Side-chain changes in a minibinder against a cupredoxin domain

The binder covered a patch of loops on a cupredoxin domain-containing protein from a Bdellovibrionales bacterium, where methionines and other nonpolar residues lay alongside lysines and a glutamine.

Target sequence: MKTLALFLSMIGLSSFAHAGQTHNVEVTQKGFEPSRIEVKAGEEVTLNITRKVKVTCAKKVTVPSEKIEKDLPLNKVVSVTFTPSKKGEIKFGCAMKQMLGGVIVVN

Starting binder sequence: DEVEEIKRELLEFMREVLEDLERKLRPENAEALREYRREFETLEENIEELSESEVKKAAERSMRLQQKLYDRVEAQ

Predicted starting complex, target first:
Amino acid sequence: MKTLALFLSMIGLSSFAHAGQTHNVEVTQKGFEPSRIEVKAGEEVTLNITRKVKVTCAKKVTVPSEKIEKDLPLNKVVSVTFTPSKKGEIKFGCAMKQMLGGVIVVN
Amino acid sequence: DEVEEIKRELLEFMREVLEDLERKLRPENAEALREYRREFETLEENIEELSESEVKKAAERSMRLQQKLYDRVEAQ
């Protein structure tokens, strides 16, 4: 006497876009913003860095432990990519002995 | 000579910051700029005699002063 019609709901495929460890960073008159970035070891990190000011020591960015040095042209996005292998802190900053900079905290 | 190049770059950078702050700070905040100017002038006189570690410490001190001054510019 009872009719049970169960419509199976479709299991949606979700494309997981791995937003991962991409961080936008601006160079302002106060330095790199943000200056502290938390990432996970073993996963690729991309910093998208834009210099917004003419007066700065950060006309280049360096990540010495990764042997990275890149020019930061005014108002252009520059991508810095690396994969941290161990937990700890990775310093980044301007070429003048990291006078202006920040830290990447690897968890 | 990397240390001598860093010394020249530091002084050039501090001069640019000083000039930028002179344009941006209102007169009521001008006293705060005096400390930065004195730091720059003292460094300019003595930098050739500084070791690499002393140059680094001077750069760190100047960056802290600069950050405080640009905070004041933003608060104006």

The 76-residue minibinder met these loops with helices 1 and 3. All structures and binding outcomes were computed predictions, with nothing measured at the bench. Each candidate was made from, and compared with, the best design so far, called the reference. Residues belong to the binder unless marked as the target's.

The first candidate carried E74→K in helix 3, where the glutamate had formed a salt bridge with target K30. It was predicted to bind about as strongly as the reference. The lysine put like charges close together at no evident cost, suggesting that the bridge had contributed little.

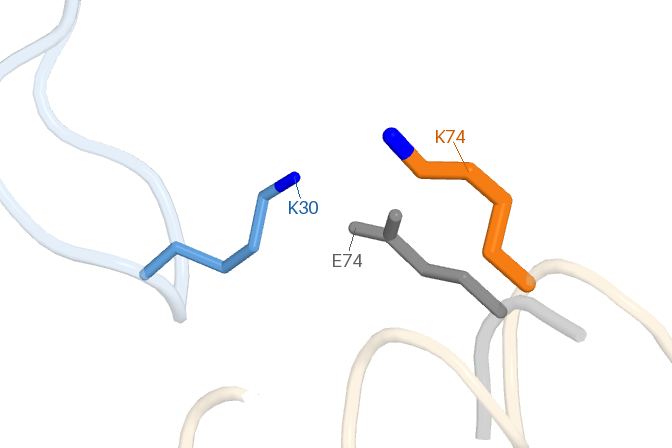
E74→K beside target K30, with the old side chain gray, the new one orange and target residues blue. The close-ups each come from a single predicted structure, whose polar contacts are dashed; some don't hold up in repeat predictions, and the text doesn't count them.

F13→L and M63→L were made together. F13 in helix 1 had rested against target V55, T56, C57, M96 and M99, and M63 in helix 3 against target M99 and L100. With both leucines in, predicted affinity held. L13 kept target T56 and C57, and L63 kept target M99. New packing of E16 and V17 against target V55 may have offset the losses.

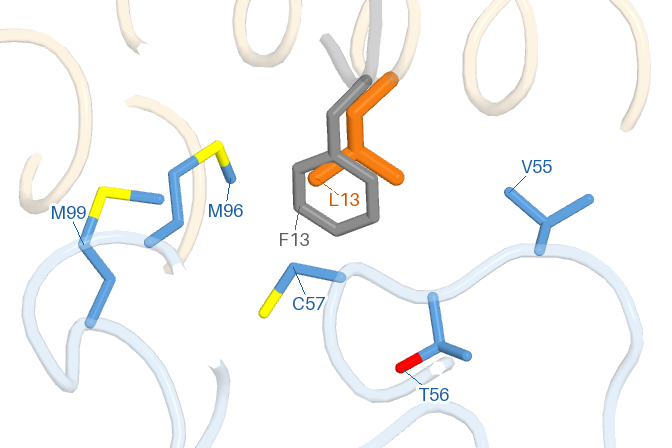
F13→L with target V55, T56, C57, M96 and M99.

F13→N replaced the same broadly contacting ring with a small polar amide. On this prediction, binding would be little different. N13 reached only target M96, while E16 picked up target V55. At this stage the ring appeared dispensable.

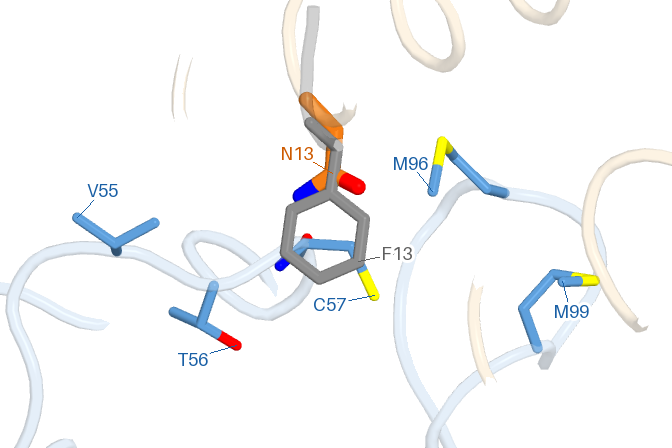
F13→N with target V55, T56, C57, M96 and M99.

E9→Y in helix 1 and Y70→S in helix 3 replaced residues lying against target M96 and Q29, respectively. This candidate was expected to bind about as well as the reference. The pose shifted, and Y9 hydrogen-bonded to the backbone of target C57 while contacting target C57, A95 and M96. S70 hardly reached target Q29, so gains and losses may have cancelled.

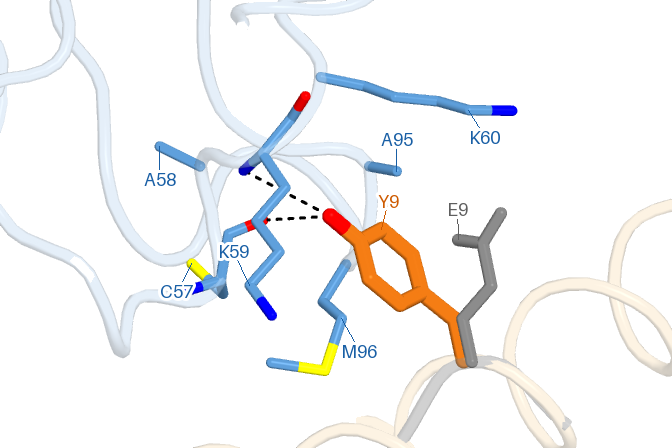
E9→Y near target C57, A95 and M96, with the old binder laid onto the new pose.

E16→L removed a helix 1 salt bridge to target K59. With leucine there, computed affinity stayed about level. L16 only grazed target V55, so this bridge also seemed unnecessary in the starting design.

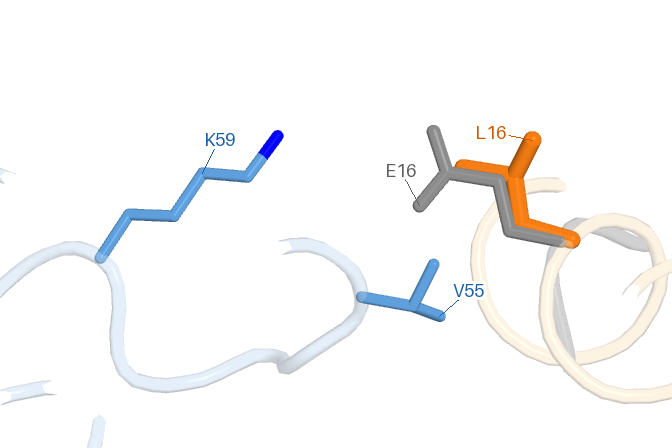
E16→L with target V55 and K59.

E52→M took away the helix 3 salt bridge to target K97. As modelled, it would leave binding much the same. The methionine made only marginal contact with that lysine. Exposed charge pairs often contribute little because water competes for them, which may have applied here.

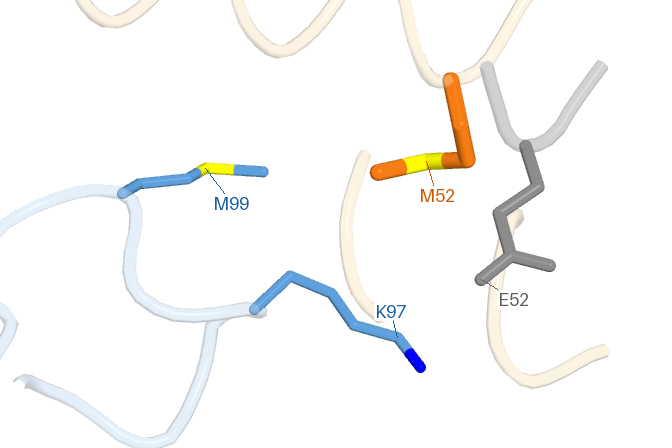
E52→M with target K97 and M99.

A59→M lengthened a helix 3 side chain that had touched target M99. This candidate was predicted to bind more strongly and became the reference. M59 reached both target M96 and M99, while L10 switched from target M99 to M96 and Q66 lost its hydrogen bond to the backbone of target Q29. The flexible nonpolar chain probably filled space that alanine had left open.

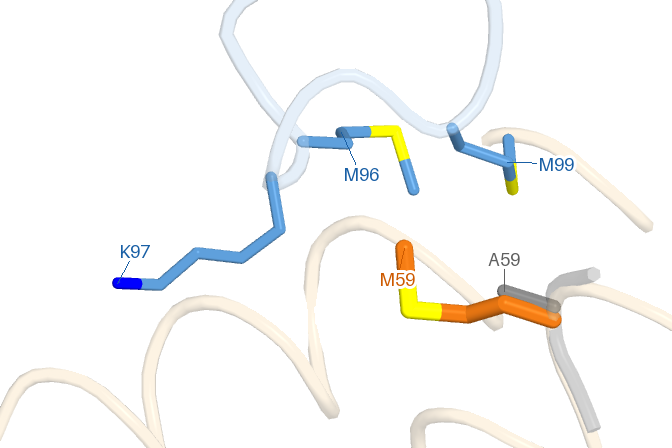
A59→M with target M96, K97 and M99.

Q66→R altered a helix 3 glutamine that now only brushed target Q29. With arginine in place, predicted affinity rose, and the change was carried forward. R66 hydrogen-bonded to both the backbone and side chain of target Q29, plausibly through its longer reach and multiple donor groups. M59 also gained target K97, while F13 lost target M99.

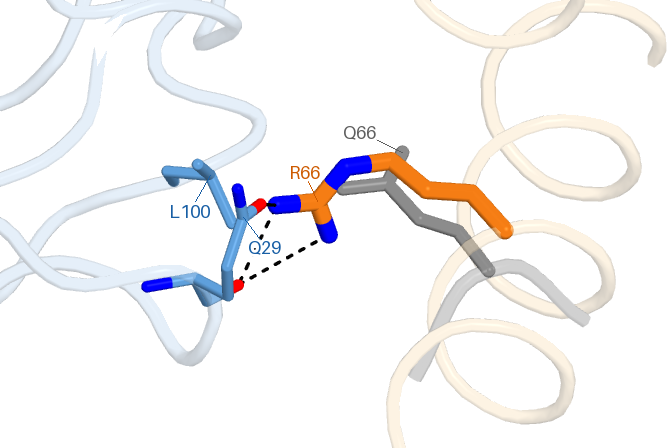
Q66→R with target Q29 and L100.

F13→L was then made alone, where the ring lay against target V55, T56, C57 and M96. On this prediction, binding would be far weaker. Leucine kept only target T56 and C57, M59 lost target K97, and M63 lost target L100. Given the earlier tolerance at this position, the interface seemed to have become dependent on the ring.

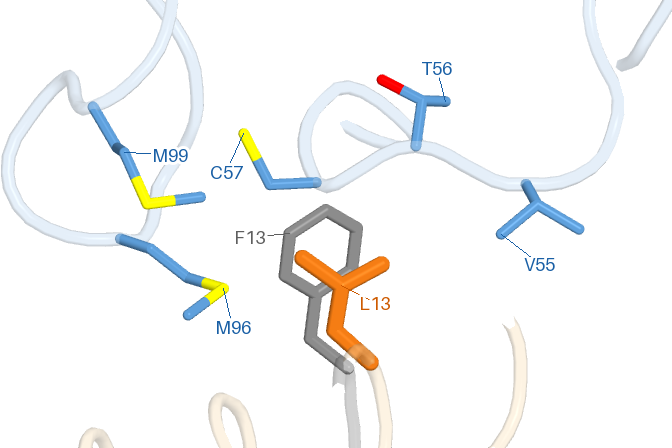
F13→L with target V55, T56, C57, M96 and M99.

R64→K changed a helix 3 residue with no lasting target contact. The candidate was predicted to bind about as strongly as the reference. Lysine preserved the charge and likewise stayed clear of the target.

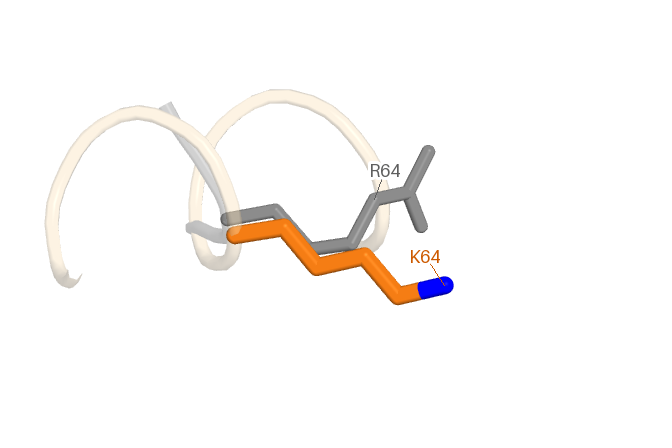
R64→K, with no target residue near enough to draw.

S51→K added a charge at a loop position that did not engage the target. Modelled affinity held. The lysine found no stable partner either, which probably explained the indifference.

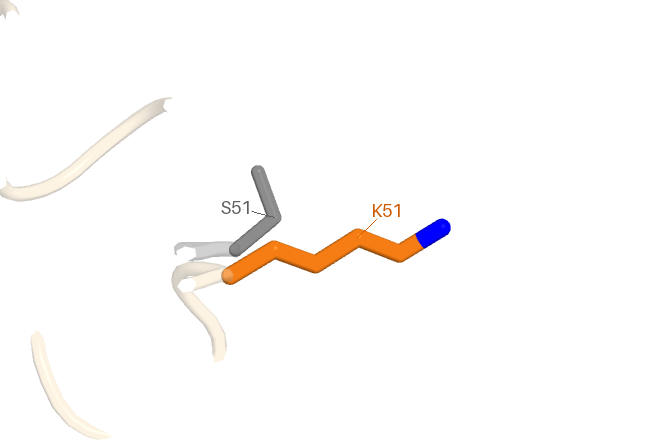
S51→K, with no target residue near enough to draw.

M59→G removed the side chain lying across target M96, K97 and M99. By the calculation, binding would be weaker. Glycine scarcely met target M99, and M63 lost target L100. This supported a space-filling role for methionine, though glycine may also have loosened the helix.

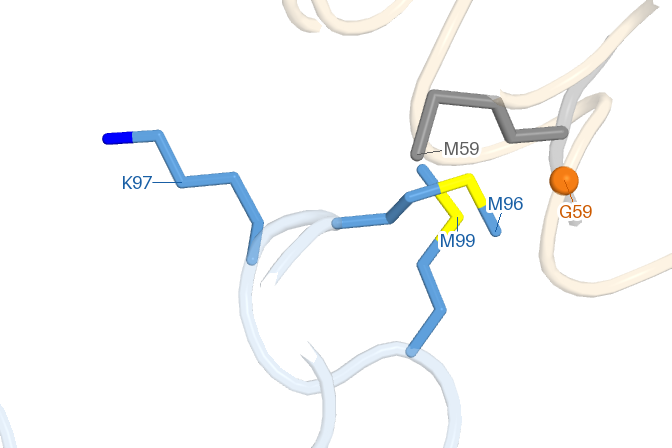
M59→G with target M96, K97 and M99.

E16→Y and E74→K were evaluated together. E16 had paired with target K59, while E74 by now only skimmed target K30. The candidate was predicted to bind far more weakly than the reference. It could not be placed reliably on the target, so no contacts explained the loss, and neither change could be blamed alone.

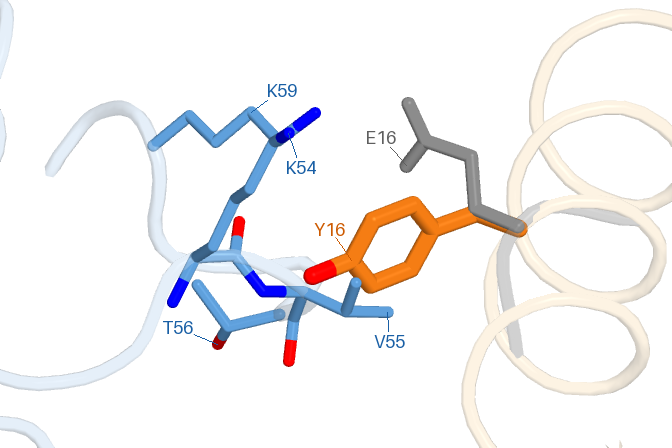
E16→Y near target K54, V55, T56 and K59, with the variant laid onto the earlier design's pose.

R66→M replaced the arginine hydrogen-bonded to target Q29. With methionine there, predicted affinity fell sharply. M66 made only glancing contact with target Q29, K30 and L100. Although Q67 and Y70 picked up target K30, E16 lost its salt bridge and M59 lost target M96 and K97. The arginine's hydrogen bonds had probably helped seat the wider interface.

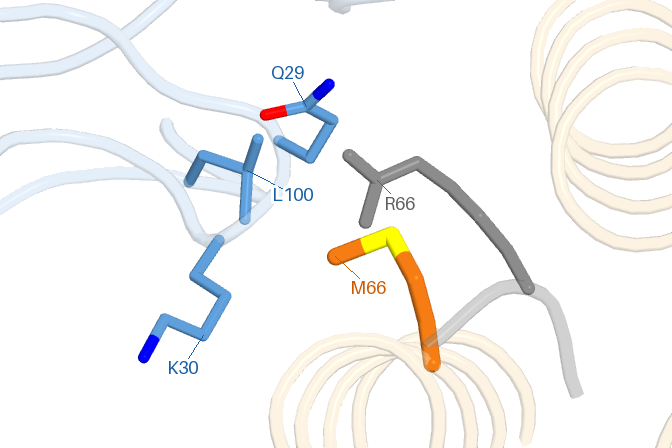
R66→M with target Q29, K30 and L100.

K56→V and M63→F were combined in helix 3. K56 had made no persistent contact, and M63 had lain against target M99 and L100. On this prediction, binding would be stronger, and both changes entered the reference. F63 added target C57 and M96, while V56 just grazed target K97. E52 regained its bridge to target K97, and Q67 hydrogen-bonded to target Q29. Broader aromatic packing was a plausible cause, but neither change was tested alone.

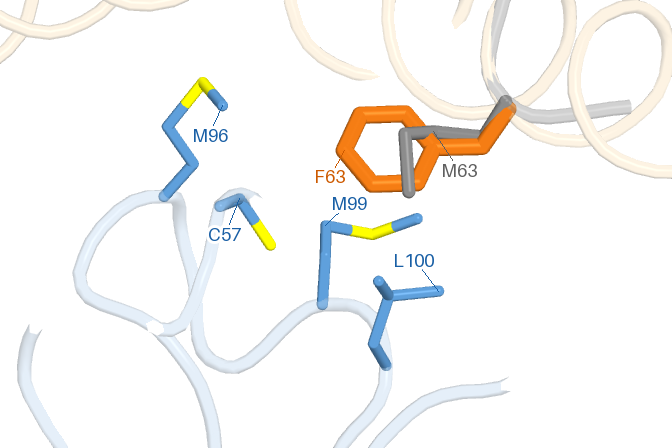
M63→F with target C57, M96, M99 and L100.

V56→L and M59→F enlarged the valine bordering target K97 and the methionine spanning target M96, K97 and M99. This candidate was expected to bind much more weakly than the reference. L56 met target K97 and F59 kept target M96 and M99, but L10 and F13 lost target M96, and F13 also lost target V55. The combined bulk may have pushed helix 1 away.

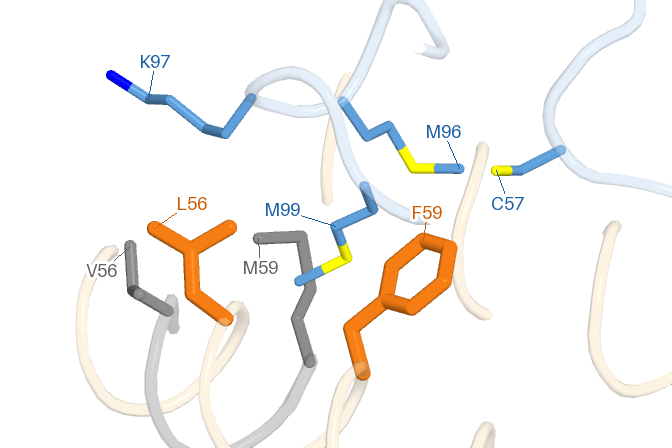
M59→F and V56→L with target C57, M96, K97 and M99.

F13→M put a flexible chain in place of the ring covering target V55, T56, C57 and M96. With this change, computed affinity dropped steeply. No dependable pose emerged to show why. As with leucine alone, nonpolar character seemed insufficient once helix 3 had been altered.

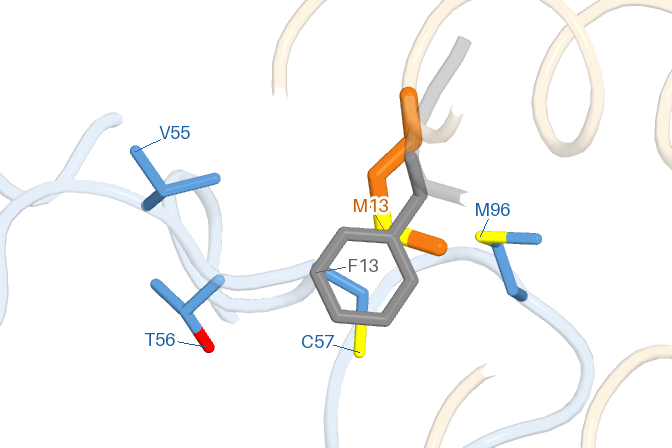
F13→M with target V55, T56, C57 and M96.

E16→R and R66→M were made together. E16 had touched target V55 and paired with target K59, and R66 had bonded to the backbone of target Q29. As predicted here, binding would be far weaker. The binder's placement was uncertain. R66→M had already been costly alone, so any added repulsion between R16 and target K59 remained conjecture.

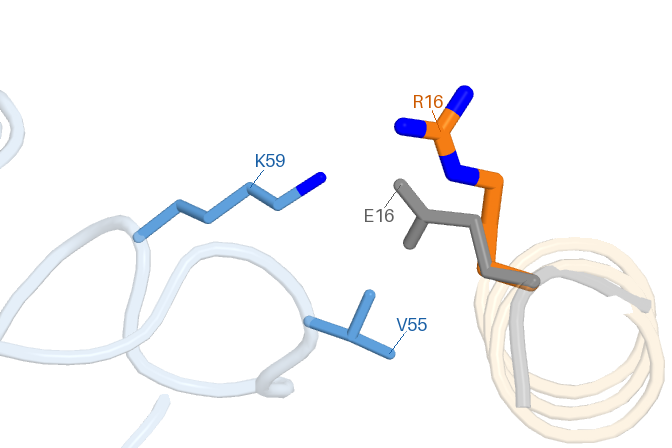
E16→R near target V55 and K59, with the variant laid onto the earlier design's pose.

The best design carried K56→V, A59→M, M63→F and Q66→R. It had a confidently modelled interface and was predicted to bind far more strongly than the start.

Final binder sequence: DEVEEIKRELLEFMREVLEDLERKLRPENAEALREYRREFETLEENIEELSESEVVKAMERSFRLRQKLYDRVEAQ

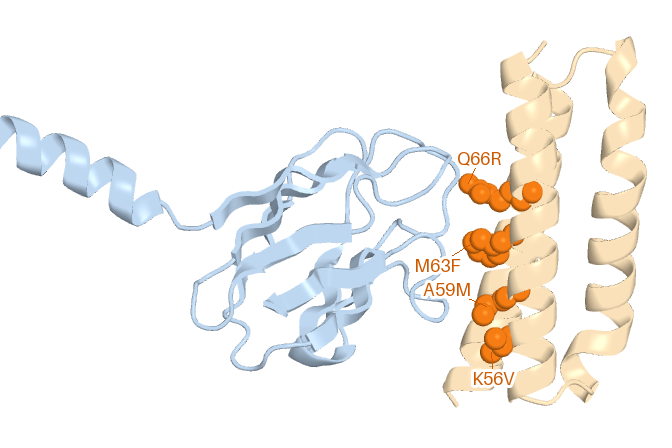
The final complex, with the target pale blue, the binder pale orange and side chains that differ from the start as orange spheres.

The predictions favored a close nonpolar fit around target C57, M96 and M99, flanked by hydrogen bonds to target Q29. Position 59 did best with flexible methionine, and position 66 with arginine, a long hydrogen-bond donor. Phenylalanine at 63 was favored in company with valine at 56. Phenylalanine at 13, covering target V55 through C57, was replaceable at first but important in the improved designs.

Single changes at 51 and 64, away from the interface, made little predicted difference, nor did removing individual salt bridges from the starting design. Glutamate at 16 remained the cautious choice opposite target K59, since both later pairs that replaced it fared badly. The predictions argued against glycine at 59, extra bulk at 56 and 59 together, methionine at 66, and giving up the ring at 13 once M59 and R66 were in place.